# Minibinder variants against a Collinsella MqsA family antitoxin

The target is a type II toxin-antitoxin system MqsA family antitoxin from Collinsella.

Target sequence: MRCMECGKEMQFTTAPMTEIYRGEKITVKGIEHYVCECGNDEMTTTEATKLAHALASQYAKAHELLSPSDIKDLRSDLGLTQHEFESLLGVSKPTASRWENGASQQSITANNLMKLIRDVPEVRTYLGLSSGEMASRLNASRFSVILGGEAPAYRDSAPLADENAFRLEM

Starting minibinder: MSKYPVSTYPSDGKPYPYILYRFDEDTGEFYPVESDRGTIYFASLMDLVDAARDNGIPRYRVRKPN

Folding the sequences together gives this model.
């Protein structure tokens, strides 16, 4: 393969590649790429896509990010449309669609908020939400958890008293 | 090929490391993606891959300095 800059034959390699992804250095193995003596390093579409996916995957693993399906399952369990979910999280459209498709990856902040909504009933109560399936998974042990039954007034804007306690479409 | 979402140059005047070389079906050659200000440089591989997808570029090569 000839270098795009100098036209010399490039050397094939699978040497590990270190890239900066979201401010962090991540080293990826098994990417086919070509190095030129002029200092250029080149890869094809297939390898560039593979490298980009590997960077995102290793970052998600290191930071325990929810997968696209985890995010979709959370939204579906809450009974929210993508727009309602975006409003809940304070993100713009089409952010939820992009997360659920794998087209973009959530911030650590958004990730942690989603995990709190999923795992902590008091957070759902504060936000005026209910999820029958989520509630069932969490009911097993906890009335006595003292996590702030007096949470801030955000909850006052949404009734939670009935079976369809959360109605974002309203 | 009119809408590339990233035409970012760093404040220190040095180009970002990634260049997208798109395949031109008319010539059979790869050419750097350009704006009216010259070659577009990407700060990250992810920005480059996203730009290629968003602009419907199915066949490309990526260059970076080693």
């Amino acid at each position: 393969m000839r270098c795009m800059e100098c036209g010399k034959e490039m050397q094939f390699t699978t040497a590990p590649m270190t890239e900066i992804y979201r401010g962090e250095k991540i080293t990826v193995k098994g990417i086919e790429h070509y190095v030129c003596e002029c200092g250029n390093d080149e890869m094809t579409t297939t390898e560039a896509t593979k490298l980009a996916h590997a960077l995102a995957s290793q970052y998600a693993k290191a930071h325990e990010l929810l997968s696209p399906s985890d995010i979709k399952d959370l939204r579906s369990d809450l009974g929210l449309t993508q727009h309602e979910f975006e409003s809940l999280l304070g993100v713009s459209k089409p952010t939820a669609s992009r997360w659920e498709n794998g087209a973009s990856q959530q911030s650590i902040t958004a990730n942690n908020l989603m995990k709190l909504i999923r795992d902590v009933p008091e957070v759902r109560t504060y936000l005026g939400l209910s999820s029958g399936e989520m509630a069932s998974r969490l009911n097993a042990s906890r009335f006595s958890v003292i996590l702030g039954g007096e949470a801030p007034a955000y909850r006052d804007s949404a009734p939670l008293a009935d079976e369809n306690a959360f109605r974002l479409e309203m | 090929m009119s809408k590339y979402p990233v035409s970012t140059y760093p404040s220190d005047g040095k180009p970002y490391p990634y260049i997208l070389y798109r395949f031109d079906e008319d010539t059979g050659e790869f050419y750097p993606v350009e704006s009216d200000r010259g070659t577009i440089y990407f700060a990250s591989l992810m920005d480059l891959v996203d730009a290629a997808r968003d602009n419907g570029i199915p066949r490309y090569r990526v260059r970076k300095p080693n």

All structures and effects described here come from computation, and none has been measured in an experiment.

## Helix 1 and the binder's strands

For binding to the target, changing the binder's Leu45 to Tyr and Pro58 to Ser is predicted to be harmful. In the parent, meaning the best design so far, Leu45 on helix 1 rests against the target's Leu51 and Ala52, while the loop residue Pro58 only grazes target Thr45. The mutant cannot be placed reliably on the target, and the effects of the two edits cannot be separated.

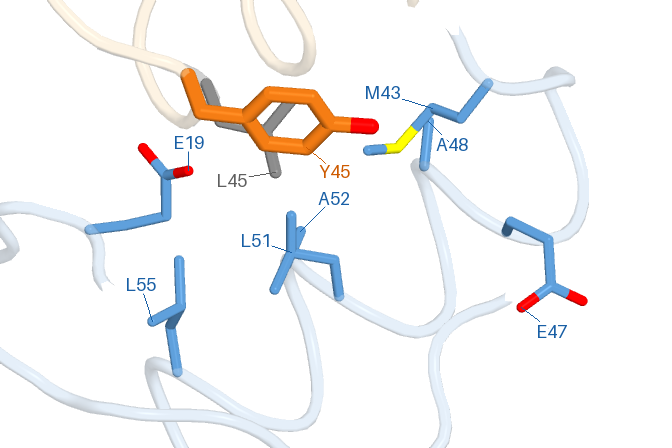
Leu45 to Tyr, with the old side chain gray, the new one orange, and target residues including Ala48, Leu51 and Ala52 blue. Each close-up shows one of several predicted models, with close polar atoms joined by dashes; the text goes by what most predictions agree on, which may be fewer bonds.

Compared with the parent, Leu45 to Ala produces looser predicted binding. Alanine still touches target Leu51 but no longer reaches Ala52. The binder shifts, bringing its Met46 against target Ala56 and breaking the hydrogen bond from its Tyr21 to target Glu5. A methyl group is probably too small to cover this nonpolar face of the target helix.

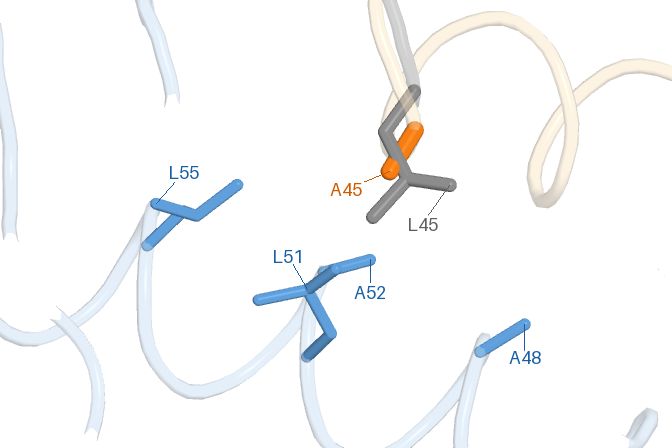
Leu45 to Ala, with target Ala48, Leu51, Ala52 and Leu55.

Introducing Leu45 to Glu sharply lowers the binder's computed affinity. No dependable model of the complex emerges, but a carboxylate facing target Leu51 and Ala52 would presumably have to shed water and get little in return.

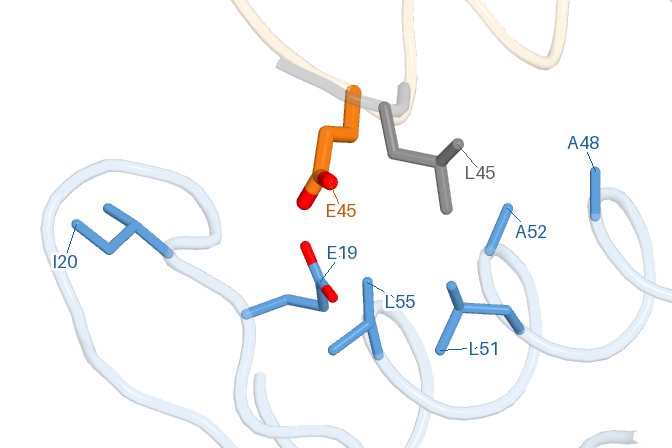
Leu45 to Glu, near target Glu19, Leu51, Ala52 and Leu55.

Introduced into strand 1 of the binder, Tyr18 to Lys compromises the predicted affinity. The tyrosine's hydrogen bond to target Glu19 becomes a salt bridge, but the binder moves and its Lys64 loses a salt bridge to that same glutamate. The new ion pair seems merely to replace an existing one, at the price of the hydrogen bond.

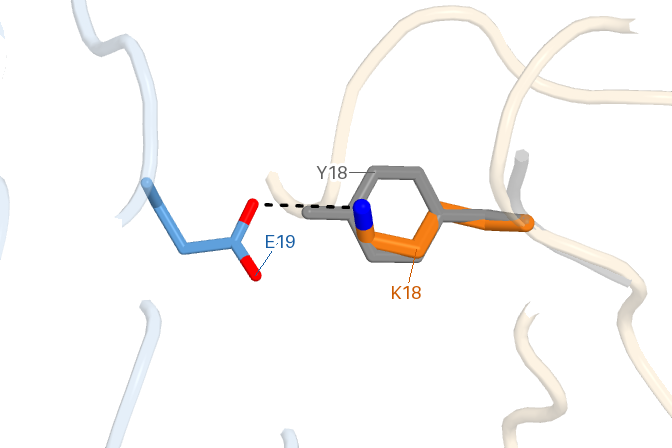
Tyr18 to Lys, with target Glu19.

If the binder acquires Tyr60 to Trp and Val62 to Ile, the complex is expected to be less stable. Both sit on strand 3, where Tyr60 pairs backbone to backbone with target Thr45 and Val62 with target Met43. Each also leans on its partner, and Val62 reaches target Ala48. Larger side chains may crowd this pairing, although the mutant's placement is too uncertain to show it, and either edit could be responsible.

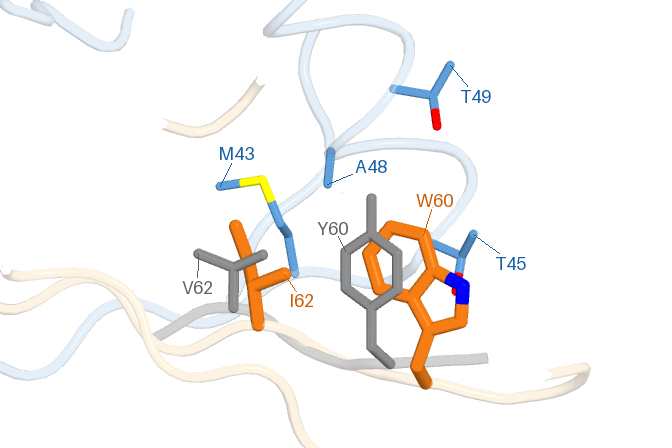
Tyr60 to Trp and Val62 to Ile, with target Met43, Thr45, Ala48 and Thr49.

When Val49 to Leu is introduced into the parent's helix 1, modelled binding is weakened. Valine touches target Ala52, whereas leucine meets Ala48 instead. As the binder resettles, its Leu45 also picks up Ala48, and its Met46 leaves target Tyr21. The longer side chain apparently nudges the helix into a poorer fit.

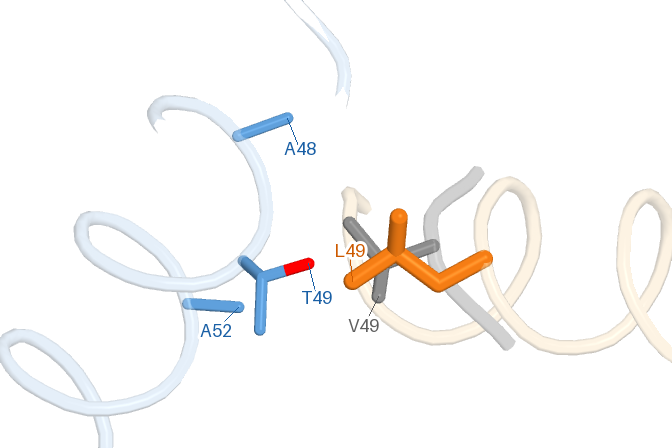
Val49 to Leu, beside target Ala48, Thr49 and Ala52.

For binding to the target, Leu45 to Phe is predicted to be highly beneficial. With a shift in the binder's position, the ring keeps the leucine's contacts with target Leu51 and Ala52 and adds Glu19, Met43, Ala48 and Leu55, spanning the target's helix and strands. A preference for a large nonpolar group would also explain the alanine and glutamate results. Tyrosine may have suffered from its hydroxyl, or from the accompanying Pro58 to Ser. The Phe45 mutant becomes the parent.

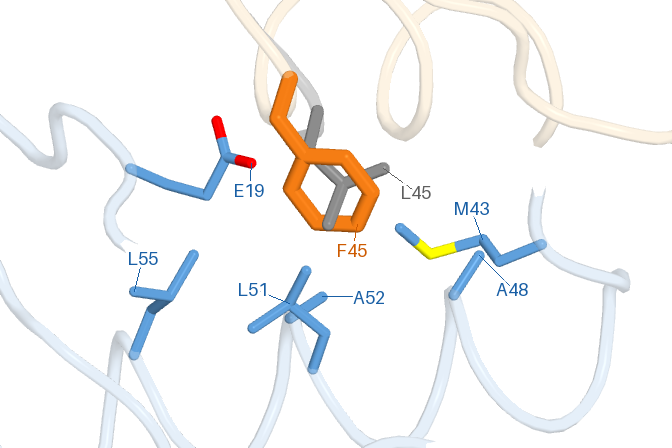
Leu45 to Phe, with target Glu19, Met43, Ala48, Leu51, Ala52 and Leu55.

## The C-terminal segment and helix 1

Compared with this parent, Arg61 to Lys with Asn66 to Tyr produces much looser predicted binding. Arg61 on strand 3 lies against target Met1 and Met4, while lysine only brushes those two, Glu42 and Met43. At the binder's C-terminus, Asn66 sits against target Gly39, which tyrosine hardly reaches. Both positions lose close contact, so either could contribute.

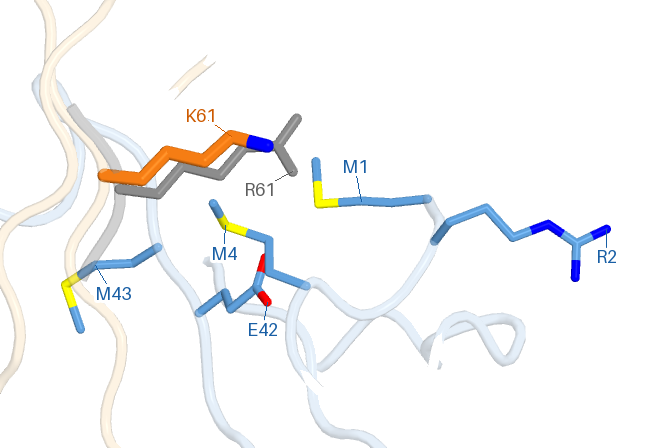
Arg61 to Lys, with target Met1, Arg2, Met4, Glu42 and Met43.

Introducing Met46 to Leu and Asn66 to His greatly lowers the computed affinity. Met46 on helix 1 extends across target Tyr21, Ala52 and Leu55, and the shorter, branched leucine loses Leu55. His66 stays against target Gly39, hydrogen bonds to its backbone and also touches Asn40. The lost nonpolar contact is a plausible cause, but the histidine cannot be cleared simply because it adds contacts.

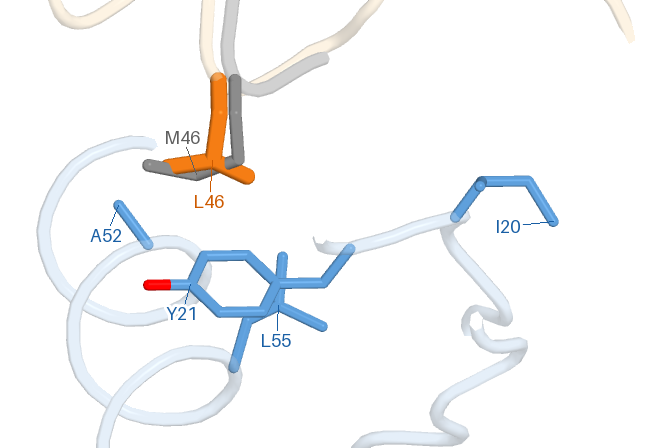
Met46 to Leu, near target Ile20, Tyr21, Ala52 and Leu55.

Introduced into strand 3, Tyr60 to Lys leaves the predicted affinity severely compromised. The parent's tyrosine hydrogen bonds through its backbone to target Thr45 and covers both Thr45 and Ala48. The mutant has no trustworthy bound arrangement. Since lysine could offer the same backbone bonds, the likelier problem is exchanging a broad ring for a flexible, charged chain.

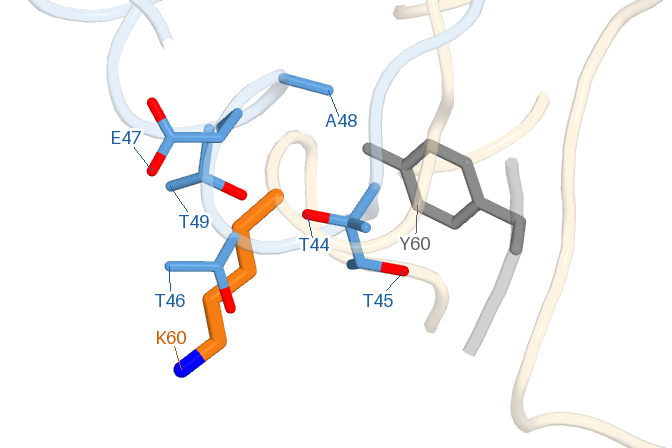
Tyr60 to Lys, overlaid on the parent's pose, with target residues Thr44 through Thr49.

If the binder takes on Arg63 to Glu and Lys64 to Gly, the complex is expected to be far less stable. Arg63 forms a salt bridge with target Glu5, hydrogen bonds to Asn40 and lies against Glu42, while Lys64 pairs with the backbone of target Asp41. The mutant's position is unresolved. Glutamate could be repelled by this acidic surface, and glycine could loosen the strand.

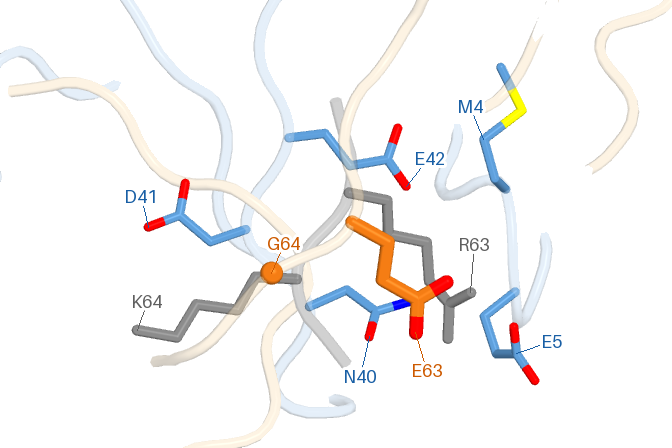
Arg63 to Glu and Lys64 to Gly, overlaid on the parent's pose, with target Glu5, Asn40, Asp41 and Glu42.

When Asn66 to Trp is introduced into the parent, modelled binding is greatly weakened. The asparagine's contact with target Gly39 dwindles to a glancing one, as it does with tyrosine. Here the edit stands alone, suggesting that a bulky ring suits this spot poorly, though so small a contact change hardly explains the size of the loss.

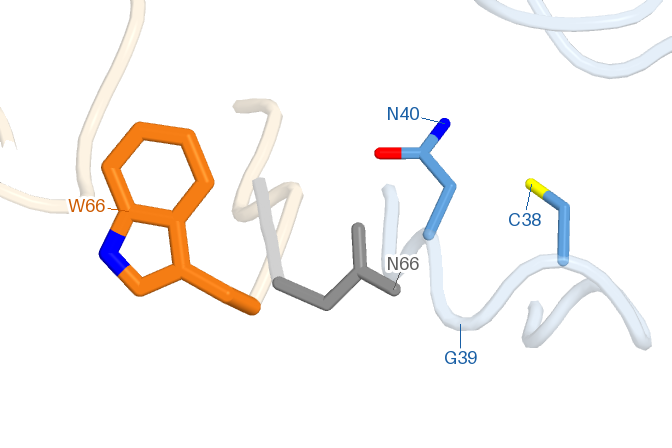
Asn66 to Trp, beside target Cys38, Gly39 and Asn40.

For binding to the target, Ala51 to Tyr in the binder's helix 1 is predicted to be beneficial. Neither residue makes a consistent contact with the target, so the contacts do not explain the gain. An effect on the binder's own fold is possible. Tyr51 is carried forward with Phe45.

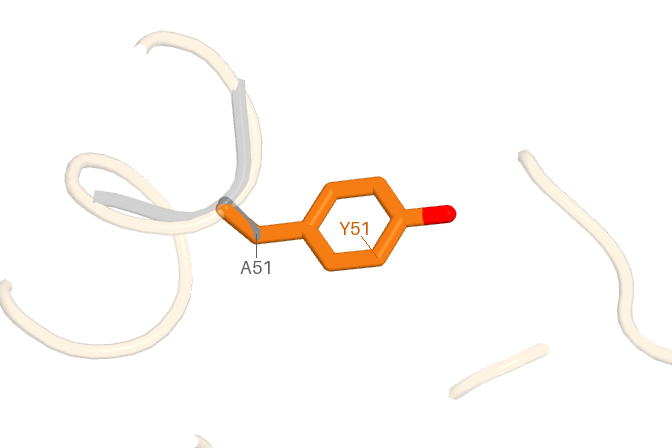
Ala51 to Tyr, with no target residue near enough to be drawn.

## Strand 3 and the loop leading into it

Compared with the updated parent, Val62 to Lys produces much looser predicted binding. Valine pairs with the backbone of target Met43 and nestles against that residue. The lysine mutant yields no convincing complex, perhaps because it puts a charge into a nonpolar spot in the middle of the strand pairing.

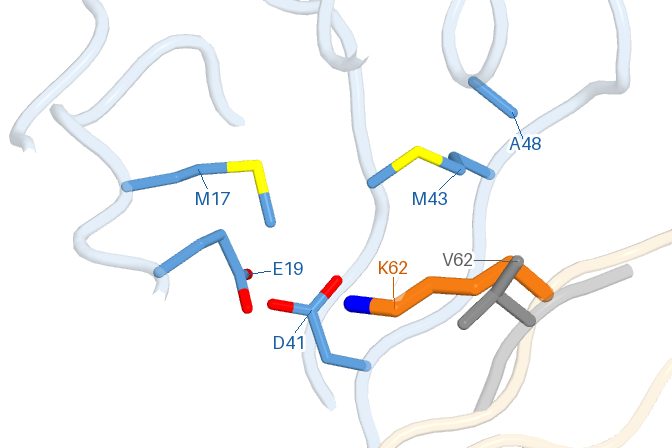
Val62 to Lys, with target Met17, Glu19, Asp41, Met43 and Ala48.

Introducing Arg63 to Val and Pro65 to Arg raises the computed affinity. Val63 gives up the salt bridge to target Glu5, stays against Asn40 and Glu42, and adds Met4. Arg65 takes over that salt bridge, where proline only skimmed target Gly39 and Asp41. Elsewhere, binder Tyr21 closes onto target Glu5 and binder Arg61 onto Glu42, while Lys64 stops leaning on Asp41. Binder Asn66 trades its backbone pairing and close fit with Gly39 for a different hydrogen bond to that residue's backbone.

Valine favors strands and proline tends to interrupt them, so the pair may give a better strand while preserving the charge interaction. Neither edit can be credited alone, and both pass into the parent.

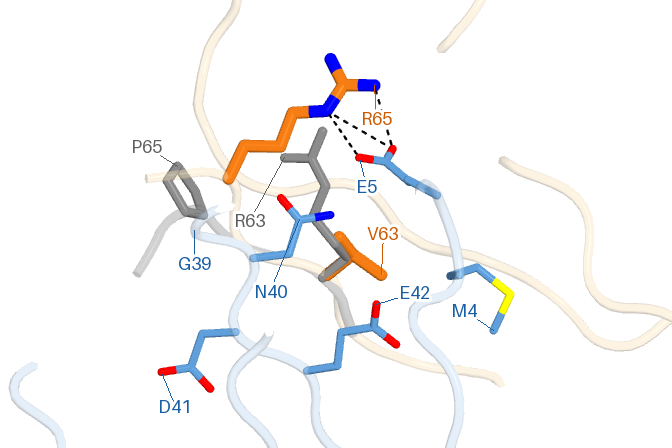
Arg63 to Val and Pro65 to Arg, with target Met4, Glu5 and Gly39 through Glu42.

Introduced into the binder, Lys64 to Arg conserves the predicted affinity. The backbone bond to target Asp41 persists, and arginine now rests against that residue too. Binder Asn66 gains a hydrogen bond to Asp41, while Val63 loses touch with target Asn40. These changes appear to balance, and the parent keeps lysine.

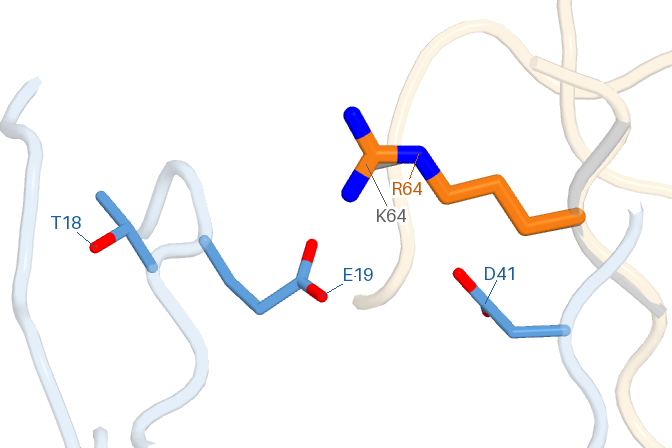
Lys64 to Arg, near target Thr18, Glu19 and Asp41.

If the binder acquires Val62 to Met, the complex is expected to be about as stable as before. Methionine preserves both the backbone bond and the packing with target Met43. Binder Lys64 gains a salt bridge to target Glu19, while Phe45 loses contact with Met43. Set beside lysine, this suggests that charge matters more than length here. Valine stays.

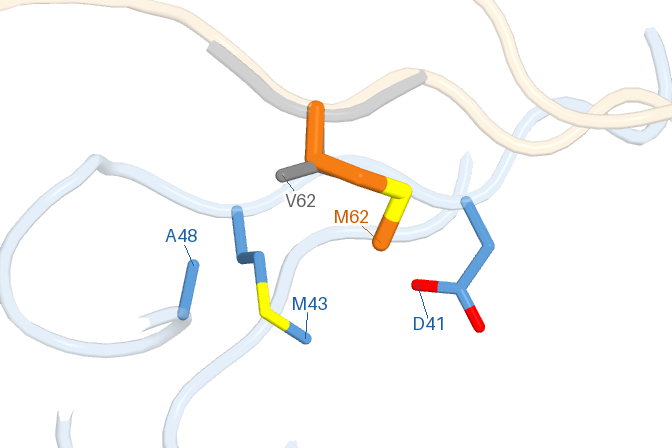
Val62 to Met, with target Asp41, Met43 and Ala48.

When Arg59 to Leu is introduced into the parent, modelled binding is essentially unchanged. Either side chain in this loop makes only marginal contact with target Thr45, which probably explains why removing the charge matters so little. The edit is not kept.

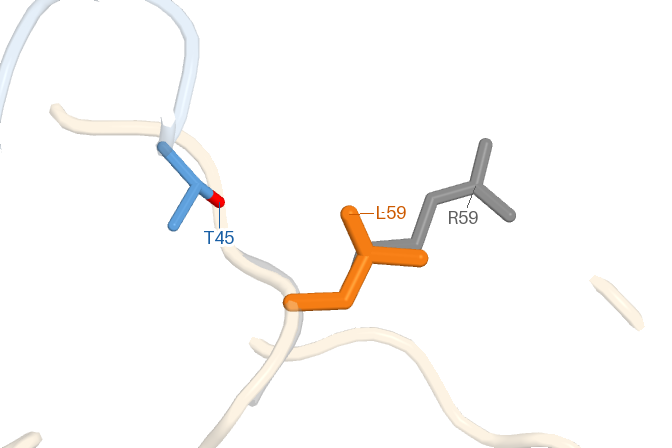
Arg59 to Leu, with target Thr45.

For binding to the target, Pro58 to Ala with Arg61 to Val is predicted to be inconsequential. Loop position 58 remains at the fringe of target Thr45. Val61 keeps the contacts with target Met1 and Met4, but loses the hydrogen bond to the Arg2 backbone and both the packing and salt bridge with Glu42. Covering the methionines may therefore be the main job of position 61. That would fit the poorer mutant in which lysine scarcely reaches them, although both mutants carry a second edit. The parent is retained.

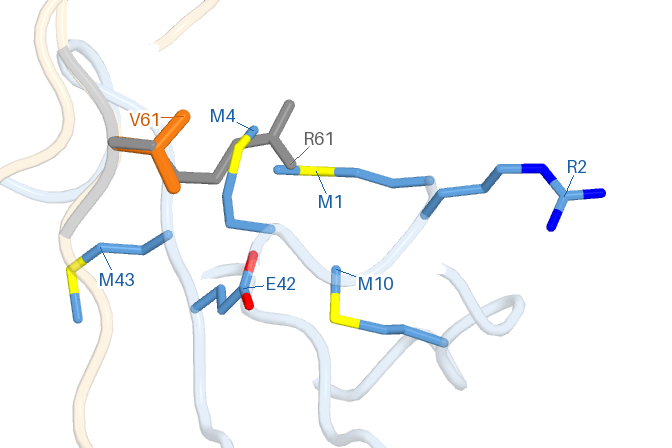
Arg61 to Val, with target residues including Met1, Arg2, Met4 and Glu42.

## The interface as a whole

The best design of the series carries Leu45 to Phe, Ala51 to Tyr, Arg63 to Val and Pro65 to Arg. Its predicted binding is far better than that of the starting design, and its interface is modelled with confidence.

Final sequence: MSKYPVSTYPSDGKPYPYILYRFDEDTGEFYPVESDRGTIYFASFMDLVDYARDNGIPRYRVVKRN

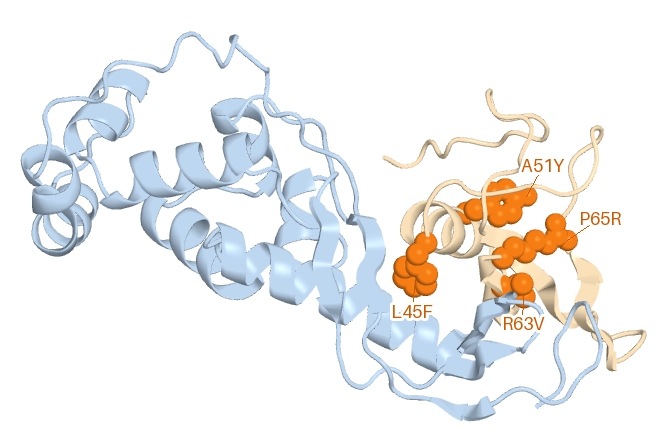
The final complex, with the target pale blue, the binder pale orange and the side chains that differ from the start as orange spheres.

The predictions favor a binder that combines a nonpolar helix face with a strand paired along target Asp41 to Thr45. On the helix, the clearest preference is for phenylalanine at 45, reaching from target Glu19 and Met43 across to Leu51 and Leu55. A tiny or acidic residue there does worse. Methionine at 46 and a compact valine at 49 are the best-supported neighbors, and tyrosine at 51 helps for reasons the contacts do not reveal.

On the binder's strand, positions 60, 62 and 64 supply the backbone pairing. The models favor tyrosine at 60, a side chain at 61 that covers target Met1 and Met4, nonpolar valine or methionine at 62, and lysine or arginine at 64. They also favor a positive charge within reach of target Glu5, best supplied here by Arg65 alongside Val63. From the other strands, binder Tyr18 hydrogen bonds to target Glu19 and is preferred over lysine, while binder Tyr21 and Phe30, both unedited, cover target Met4.

Binder position 59 looks tolerant. The predictions argue against lysine at 60 or 62, glutamate at 63 combined with glycine at 64, and a bulky ring in place of the small, polar Asn66.